# Swaps in a minibinder against argininosuccinate lyase

A tryptophan, grouped with a valine and a phenylalanine in a hydrophobic patch among β-strands, marked the binding site on this target, argininosuccinate lyase from an Ignavibacteria bacterium. Nothing was tested at the bench; all structures and changes in binding were predictions.

Target sequence, possibly a single domain of the protein: MKKAFYLAVFAVLFFAASQEVSAQAAQDFTLVNQTGVSIYQLHVSPSDTKMWGDDVLASGVLNSGTQTGIVFSPANEVCLYDIKVTDKDGSSLYWTGVDLCKYAEITLYYDFDKAEGTATFK

Starting minibinder, 94 residues: QRLVHYSVVIEFDDDSMEMINRTATEDEAPASLEAVLASYDLERIRSVRVELPADREAVARALADVLAERLGGDPDRFQIELEDDFVPRFPARR

Computed backbone of the complex, before any changes:
């Protein structure tokens, strides 16, 4: 919506104004892949279910050095989630009990020399 | 020697958080945890939580001793969580 102050001058603009309403769930987050490998599967499931749901990337691949938005629709009351990423060979790394109502940016790292996975949450 | 997988969850004073996944032998797990903590400025740390499998209580006690020593013995600054369904992390690549 640009401006209502032109209302008296441009009646034709009255029909062009459509305000886009952004509905964002508290659990929406950005996933940043800095692991050095491509992520082929991503699972994000409520911690209390102790079960993995469907792969939220579907047929997509999240290459190292890239990021994607993960959108929850509809919004819900669950804040604690488990996150699992899986590479092309089926190897997985996961983090449990992540408060997605508090953190909106997750960056994943992996140190191959130490065999150490790290995630930062902001 | 039996391997143990554990996670170190660090909450910082600025409300950011970091989760570090580790694998070590049970005898080396305390030194492994000390090495993780040595890479941080402990004054920036609000709290540390360590998570590991529920069948590793002796390891959990040894890790709690490391946390108590490094975090000044304040029980509000650390906790150990034993998880019944703790799943192993990535296998070593290559």
């Amino acid at each position: 919506m640009k401006k209502a102050f032109y209302l008296a001058v441009f009646a034709v603009l009255f029909f062009a104004a459509s305000q886009e309403v952004s509905a964002q769930a508290a659990q929406d987050f950005t996933l940043v892949n800095q692991t050095g490998v491509s992520i082929y599967q991503l699972h994000v499931s409520p911690s209390d279910t102790k079960m993995w749901g469907d792969d939220v990337l579907a047929s997509g691949v999240l290459n190292s050095g890239t990021q994607t938005g993960i959108v929850f629709s509809p919004a819900n009351e669950v804040c604690l989630y488990d996150i699992k990423v899986t590479d092309k060979d089926g190897s997985s790394l996961y983090w449990t009990g992540v408060d997605l109502c508090k953190y909106a940016e997750i960056t994943l790292y992996y140190d191959f020399d130490k065999a150490e996975g790290t995630a930062t949450f902001k | 020697q039996r391997l143990v997988h554990y996670s170190v969850v660090i909450e910082f004073d600025d409300d950011s958080m970091e989760m570090i996944n580790r694998t070590a032998t049970e005898d080396e797990a305390p030194a492994s945890l000390e090495a993780v903590l040595a890479s941080y400025d402990l004054e920036r740390i609000r709290s540390v939580r360590v998570e590991l499998p529920a069948d590793r209580e002796a390891v959990a006690r040894a890790l709690a001793d490391v946390l108590a020593e490094r975090l000044g013995g304040d029980p509000d600054r650390f906790q150990i969580e034993l998880e019944d369904d703790f799943v192993p992390r990535f296998p070593a690549r290559r």

At the start, the binder's second strand paired with the target through backbone hydrogen bonds from Met17, Met19 and Asn21 to target Phe121, Ala119 and Gly117, respectively. Binder Met19 lay against the patch of Trp95, Val98 and Phe121, while the binder's C-terminal loop reached target residues including Lys50, Leu93 and Tyr94. Each trial was built on, and compared with, the best design so far, called the incumbent.

## Trial 1: methionine in place of Phe90

Methionine in place of binder Phe90 raised computed binding, and this design became the incumbent. The phenylalanine had rested against target Leu93 and Tyr110, with a backbone hydrogen bond to Ser92. The pose shifted, and the methionine met target Trp52 instead. Binder Pro88 also gained contact with target Lys50 and Trp52, including a backbone hydrogen bond to the latter. The benefit may therefore have come from the loop's new placement as much as from the flexible methionine itself.

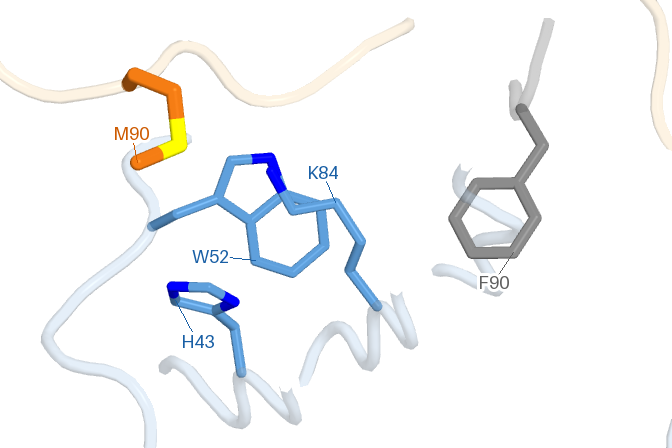
Methionine (orange) in place of Phe90 (gray), with the old binder laid onto the new pose and target His43, Trp52 and Lys84 in blue. Dashes in these pictures mark polar contacts in a single prediction; the description keeps to bonds found in a majority of the models.

## Trial 2: glutamate in place of Met19

With glutamate in place of binder Met19, computed binding fell sharply. The methionine had nestled against target Trp95, Val98 and Phe121, whereas the variant could not be placed reliably. A carboxylate is costly to strip of water, and this nonpolar patch probably offered nothing in return.

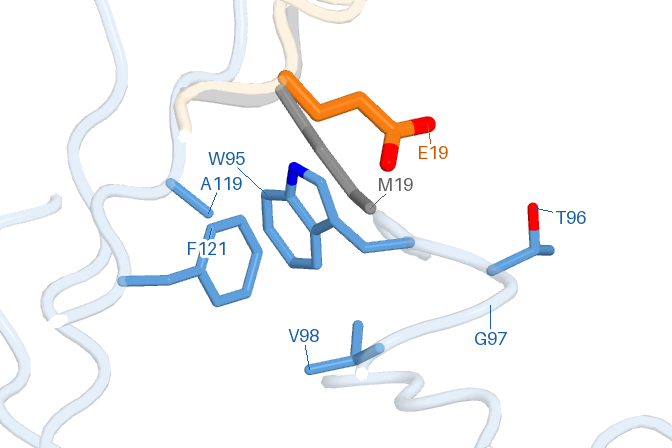
Glutamate in place of Met19, near target Trp95, Val98, Ala119 and Phe121.

## Trial 3: histidine in place of Arg22

Computed binding went down with histidine in place of binder Arg22. Histidine still touched target Glu116, but a hydrogen bond replaced arginine's salt bridge, and the binder's loop lost some contacts with target Lys50 and Trp52. A shorter, mostly neutral side chain was probably a poorer partner for the glutamate.

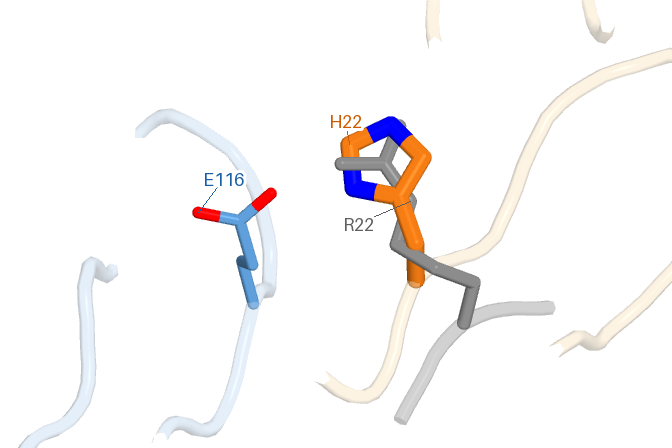
Histidine in place of Arg22, beside target Glu116.

## Trial 4: aspartate in place of Glu18

Aspartate in place of binder Glu18 sent computed binding up, and it joined Met90 in the incumbent. The swap kept the negative charge and shortened the side chain by one carbon. Both residues lay against target Thr120, so the contacts did not explain the gain.

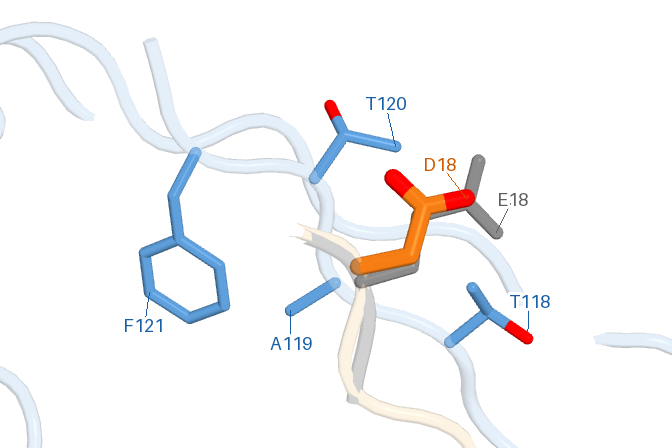
Aspartate in place of Glu18, with target Thr118 through Phe121.

## Trial 5: glutamine in place of Glu11, alanines in place of Pro88 and Arg89

The binder received glutamine in place of Glu11 and alanines in place of Pro88 and Arg89, and computed binding dropped. Pro88 had contacted target Lys50, Trp52, Asp82 and Thr96, while Arg89 had made backbone hydrogen bonds with Lys50 and Trp52. In the shifted pose, Ala88 only grazed target Tyr94 and Ala89 had no lasting partner. Gln11 gained a hydrogen bond to target Tyr103. The loop's losses may have outweighed that bond, although the swaps were not tested separately.

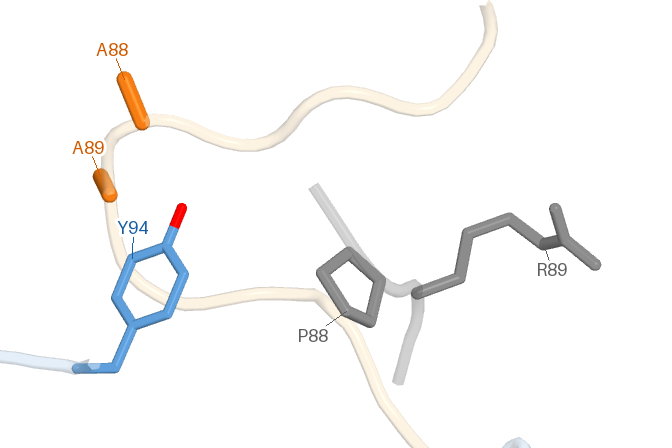
Alanines in place of Pro88 and Arg89, near target Tyr94, with the old binder overlaid on the new pose.

## Trial 6: glutamine in place of Met17

Glutamine in place of binder Met17 lowered computed binding. It preserved the contacts with target Tyr103 and Phe121 and the backbone pairing, and even added a hydrogen bond to Tyr103. The two aromatic rings probably suited methionine's nonpolar thioether better than an amide of similar size.

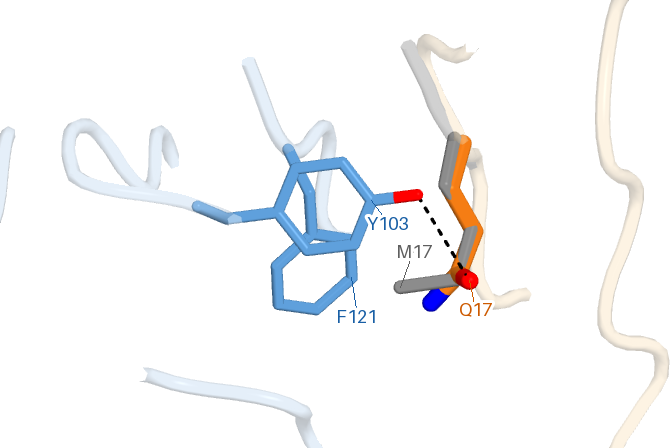
Glutamine in place of Met17, beside target Tyr103 and Phe121.

## Trial 7: tyrosine in place of Met17, leucine in place of Asp18, aspartate in place of Pro88

Tyrosine in place of binder Met17, leucine in place of Asp18 and aspartate in place of Pro88 brought computed binding far down. No dependable pose emerged. Tyrosine may have crowded target Tyr103 and Phe121, and aspartate may have been repelled by target Asp82, which the proline had touched. Leucine also changed the residue facing target Thr120, so the cause remained open.

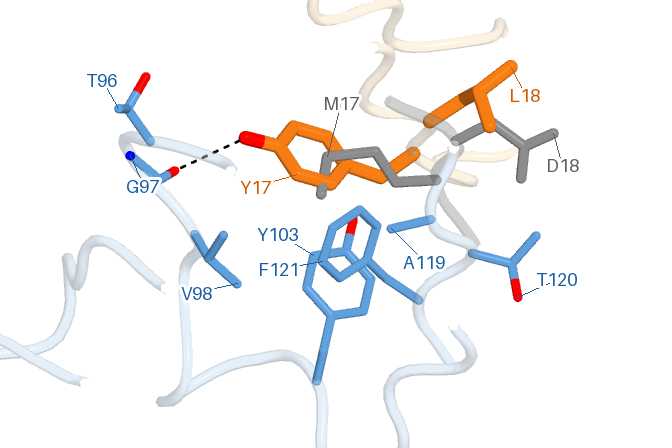
Tyrosine in place of Met17 and leucine in place of Asp18, near target Tyr103, Thr120 and Phe121.

## Trial 8: arginine in place of Met17, valine in place of Ile20, lysine in place of Arg89

With arginine in place of binder Met17, valine in place of Ile20 and lysine in place of Arg89, computed binding plunged. The old residues had engaged the target's Tyr103 and Phe121, its Thr118, and its backbone at Lys50 and Trp52, respectively. The new complex was too uncertain to interpret. A charge at position 17 was a plausible culprit, given the glutamine result, but was not isolated.

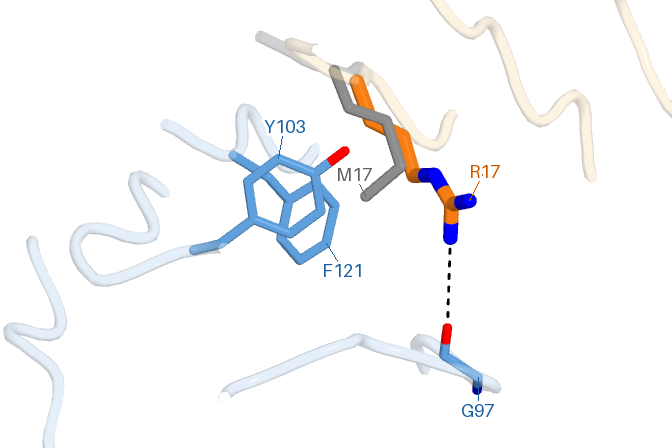
Arginine in place of Met17, with target Gly97, Tyr103 and Phe121.

## Trial 9: lysine in place of Val87, tyrosine in place of Arg89, arginine in place of Pro91

Lysine in place of binder Val87, tyrosine in place of Arg89 and arginine in place of Pro91 cut computed binding steeply. The pose moved, and neither new basic residue found a stable partner, whereas Val87 had touched target Tyr94 and Pro91 had touched Met51 and Trp52. Tyr89 settled against target Tyr94 but lacked the earlier backbone bonds to Lys50 and Trp52. Together, the bulkier residues apparently unseated the loop.

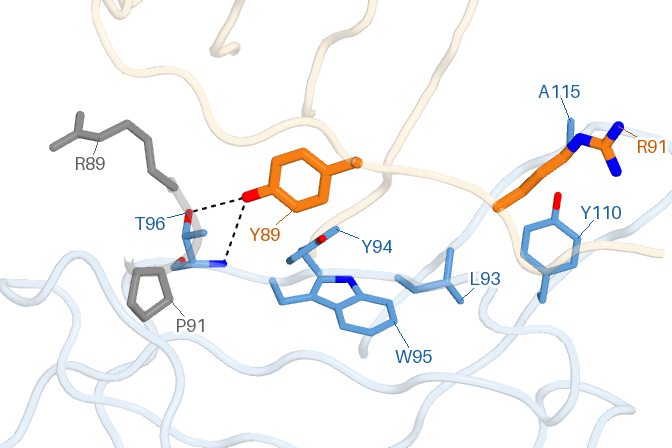
Tyrosine in place of Arg89 and arginine in place of Pro91, near target Leu93, Tyr94 and Tyr110, with the old binder overlaid on the new pose.

## Trial 10: valine in place of Pro88

Valine in place of binder Pro88 took computed binding down. In a changed pose, valine leaned on target Tyr94 instead of the surface around Trp52, and binder Asp85 and Arg89 lost their hold on that region. Since valine is also small and nonpolar, the result suggested that proline's ring had helped shape the loop.

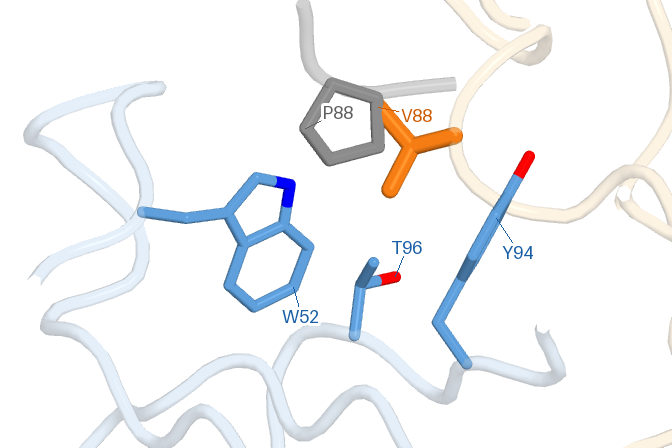
Valine in place of Pro88, with target Trp52, Tyr94 and Thr96 and the old binder laid onto the new pose.

## Trial 11: phenylalanine in place of Ile20, leucine in place of Arg22, serine in place of Pro91

When the binder carried phenylalanine in place of Ile20, leucine in place of Arg22 and serine in place of Pro91, computed binding fell a long way. Its position on the target was unresolved. Leucine could not reproduce the salt bridge to target Glu116, but a larger ring at target Thr118, or the loss of proline against Met51 and Trp52, could also have contributed.

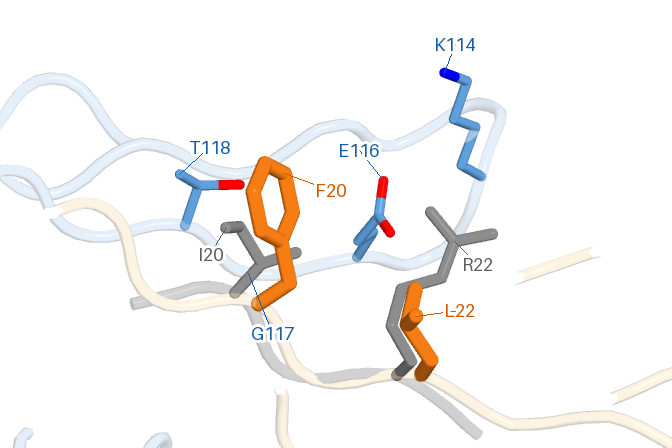
Phenylalanine in place of Ile20 and leucine in place of Arg22, near target Lys114, Glu116 and Thr118.

## Trial 12: glycine in place of Asp15

Glycine in place of binder Asp15 reduced computed binding. Aspartate had only brushed target Lys102 and Tyr103, and glycine made a backbone hydrogen bond to Tyr103, so the contacts gave no clear reason. Glycine may have loosened the strand, or the acid may have supplied a longer-range attraction to Lys102.

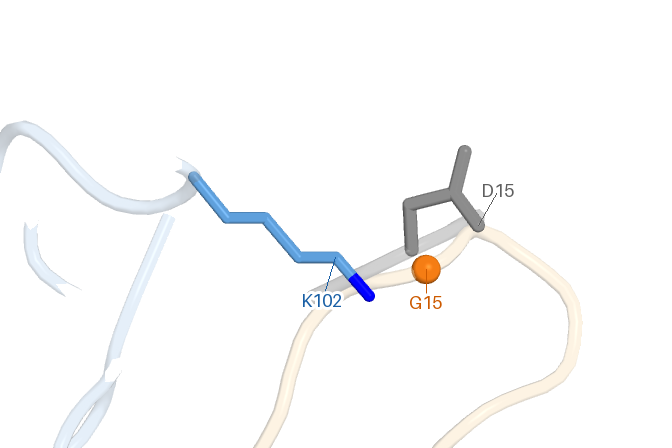
Glycine in place of Asp15, near target Lys102.

## Trial 13: tyrosine in place of Pro88

With tyrosine in place of binder Pro88, computed binding declined. The pose shifted and the new ring merely skimmed target Tyr94. As with valine, binder Asp85 left target Lys50, and binder Arg89 lost its backbone bonds. Extra aromatic surface seemed no substitute for proline's constrained backbone.

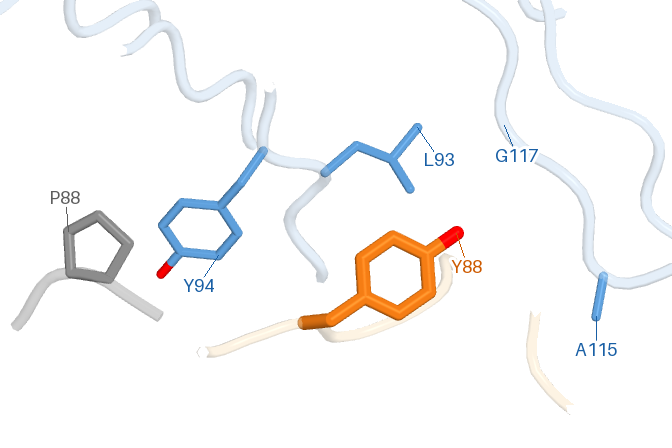
Tyrosine in place of Pro88, near target Leu93, Tyr94 and Ala115, with the old binder overlaid on the new pose.

## Trial 14: methionine in place of Pro88

Methionine in place of binder Pro88 drove computed binding far down. It made no persistent contact with the target, and the same interactions of binder Asp85 and Arg89 disappeared. This again pointed to loop shape, though the contacts did not show why the penalty was so large.

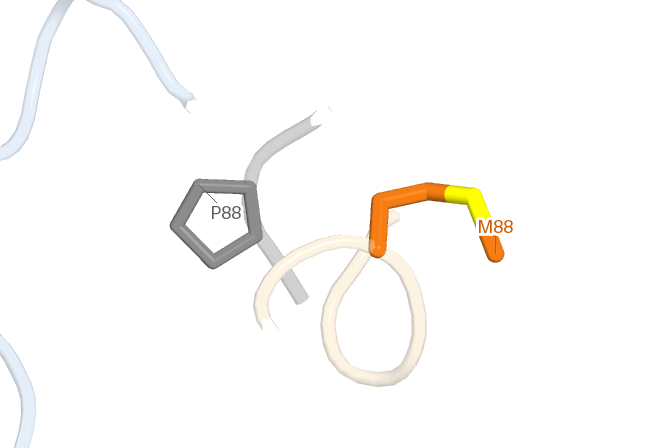
Methionine in place of Pro88, with the old binder laid onto the new pose and no target residue close enough to draw.

## Trial 15: arginine in place of His5

Arginine in place of binder His5 moved computed binding down. The histidine, on the first strand, had made glancing contact with target Tyr94, while arginine found no regular partner. The binder's loop also lost packing against target Lys50 and Tyr94, so the effect may have been indirect.

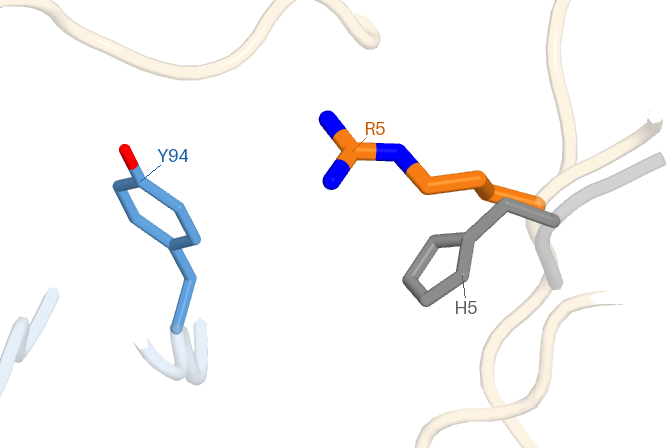
Arginine in place of His5, near target Tyr94.

## Trial 16: lysines in place of Glu11 and Met19, arginine in place of Asp15

Lysines in place of binder Glu11 and Met19, together with arginine in place of Asp15, produced a large drop in computed binding. No trustworthy arrangement was found. Two acids near target Lys102 had become bases, inviting repulsion, and a charged residue had replaced the methionine on the Trp95 patch. Either change could have been responsible.

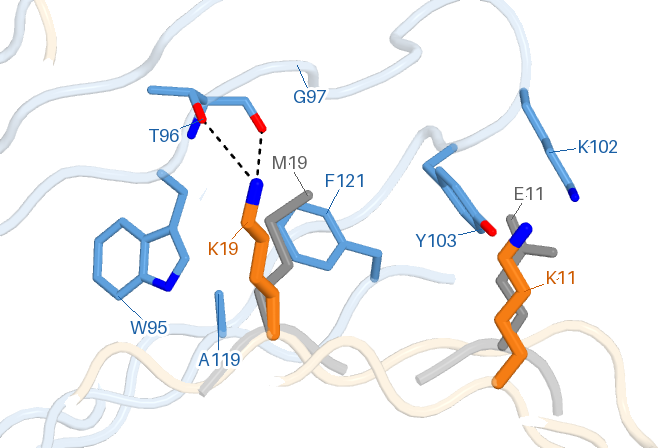
Lysines in place of Met19 and Glu11, with target Trp95, Lys102, Tyr103 and Phe121.

## Trial 17: glutamate in place of Asp15, arginine in place of Ile20, proline in place of Thr23

With glutamate in place of binder Asp15, arginine in place of Ile20 and proline in place of Thr23, computed binding went up, and all three entered the incumbent. The longer Glu15 lay against target Lys102 and made a backbone hydrogen bond to Tyr103, where aspartate had scarcely reached either. Arg20 kept isoleucine's contact with target Thr118 and added a salt bridge to Glu116. Pro23 met target Ala115, whereas threonine had lacked a consistent partner.

No single swap could be credited. The pose also shifted, and binder Pro88 left target Lys50 and Trp52, suggesting that gains along the strand could outweigh that loop arrangement.

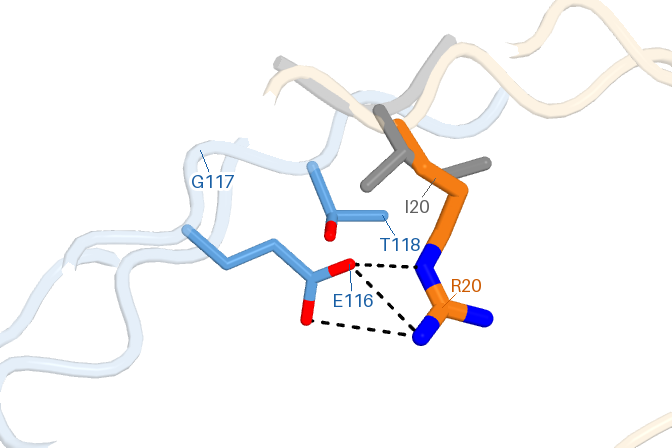
Arginine in place of Ile20, with target Glu116, Gly117 and Thr118.

## Trial 18: glycine in place of Glu15, alanine in place of Met17, phenylalanine in place of Asn21

Glycine in place of binder Glu15, alanine in place of Met17 and phenylalanine in place of Asn21 lowered computed binding greatly. The variant had no credible pose. The first two swaps trimmed side chains that had touched target Lys102, Tyr103 and Phe121. The third removed the amide that had hydrogen-bonded to the backbone of target Tyr94. Each loss may have played a part.

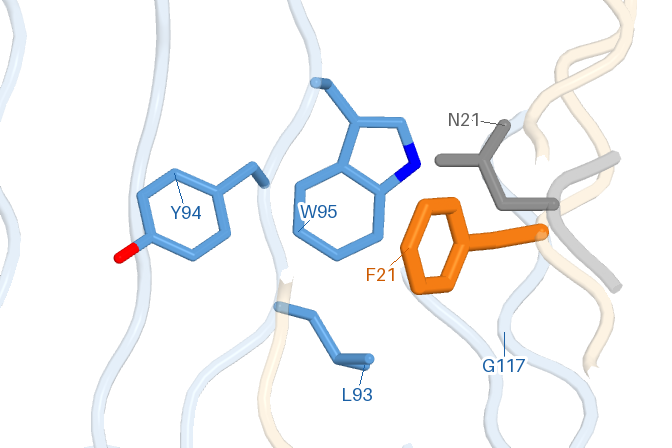
Phenylalanine in place of Asn21, near target Leu93, Tyr94, Trp95 and Gly117.

## The swaps carried forward

The best design overall came from trial 17: QRLVHYSVVIEFDDESMDMRNRPATEDEAPASLEAVLASYDLERIRSVRVELPADREAVARALADVLAERLGGDPDRFQIELEDDFVPRMPARR

It differed from the start by Glu15, Asp18, Arg20, Pro23 and Met90. Its computed binding was far higher, and its interface was predicted with confidence. The loop had found different partners: binder Arg89 hydrogen-bonded to target Thr96, Met90 touched target Glu116, Pro91 lay on target Ser92 and Leu93, and Arg94 formed a salt bridge with target Asp87.

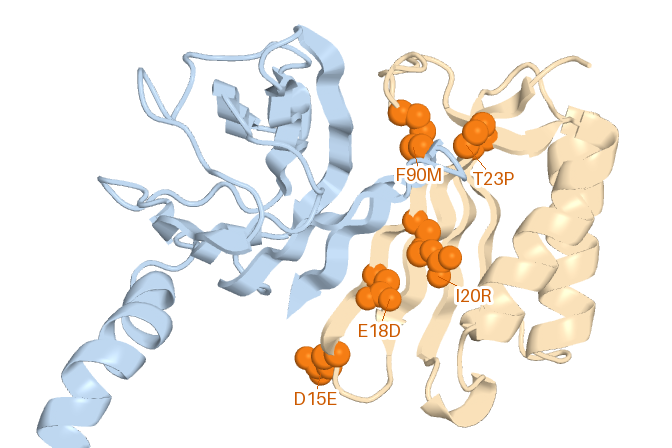
The whole final complex, with the target pale blue, the binder pale orange and the side chains that differ from the start as orange spheres.

## What this target wanted from a binder

The predictions favored a binder strand paired with target Gly117, Ala119 and Phe121. It carried flexible nonpolar side chains at positions 17 and 19, with one methionine against target Tyr103 and Phe121 and the other on the Trp95 patch. Binder Asn21 supplied a hydrogen bond to the target backbone, though it was never varied alone.

Around that core, the favored design matched charges, with acids at binder positions 11 and 15 near target Lys102 and arginines at 20 and 22 paired with target Glu116. It also placed a compact proline at 23 against target Ala115. Aspartate was preferred to glutamate at binder position 18, and methionine to phenylalanine at 90.

The predictions argued against polar or charged residues at binder positions 17 and 19, loss of the positive charge at 22, glycine at 15 and arginine at 5. Every design that replaced Pro88 also lowered computed binding, making proline the safer choice there, although those trials all preceded the loop's last rearrangement.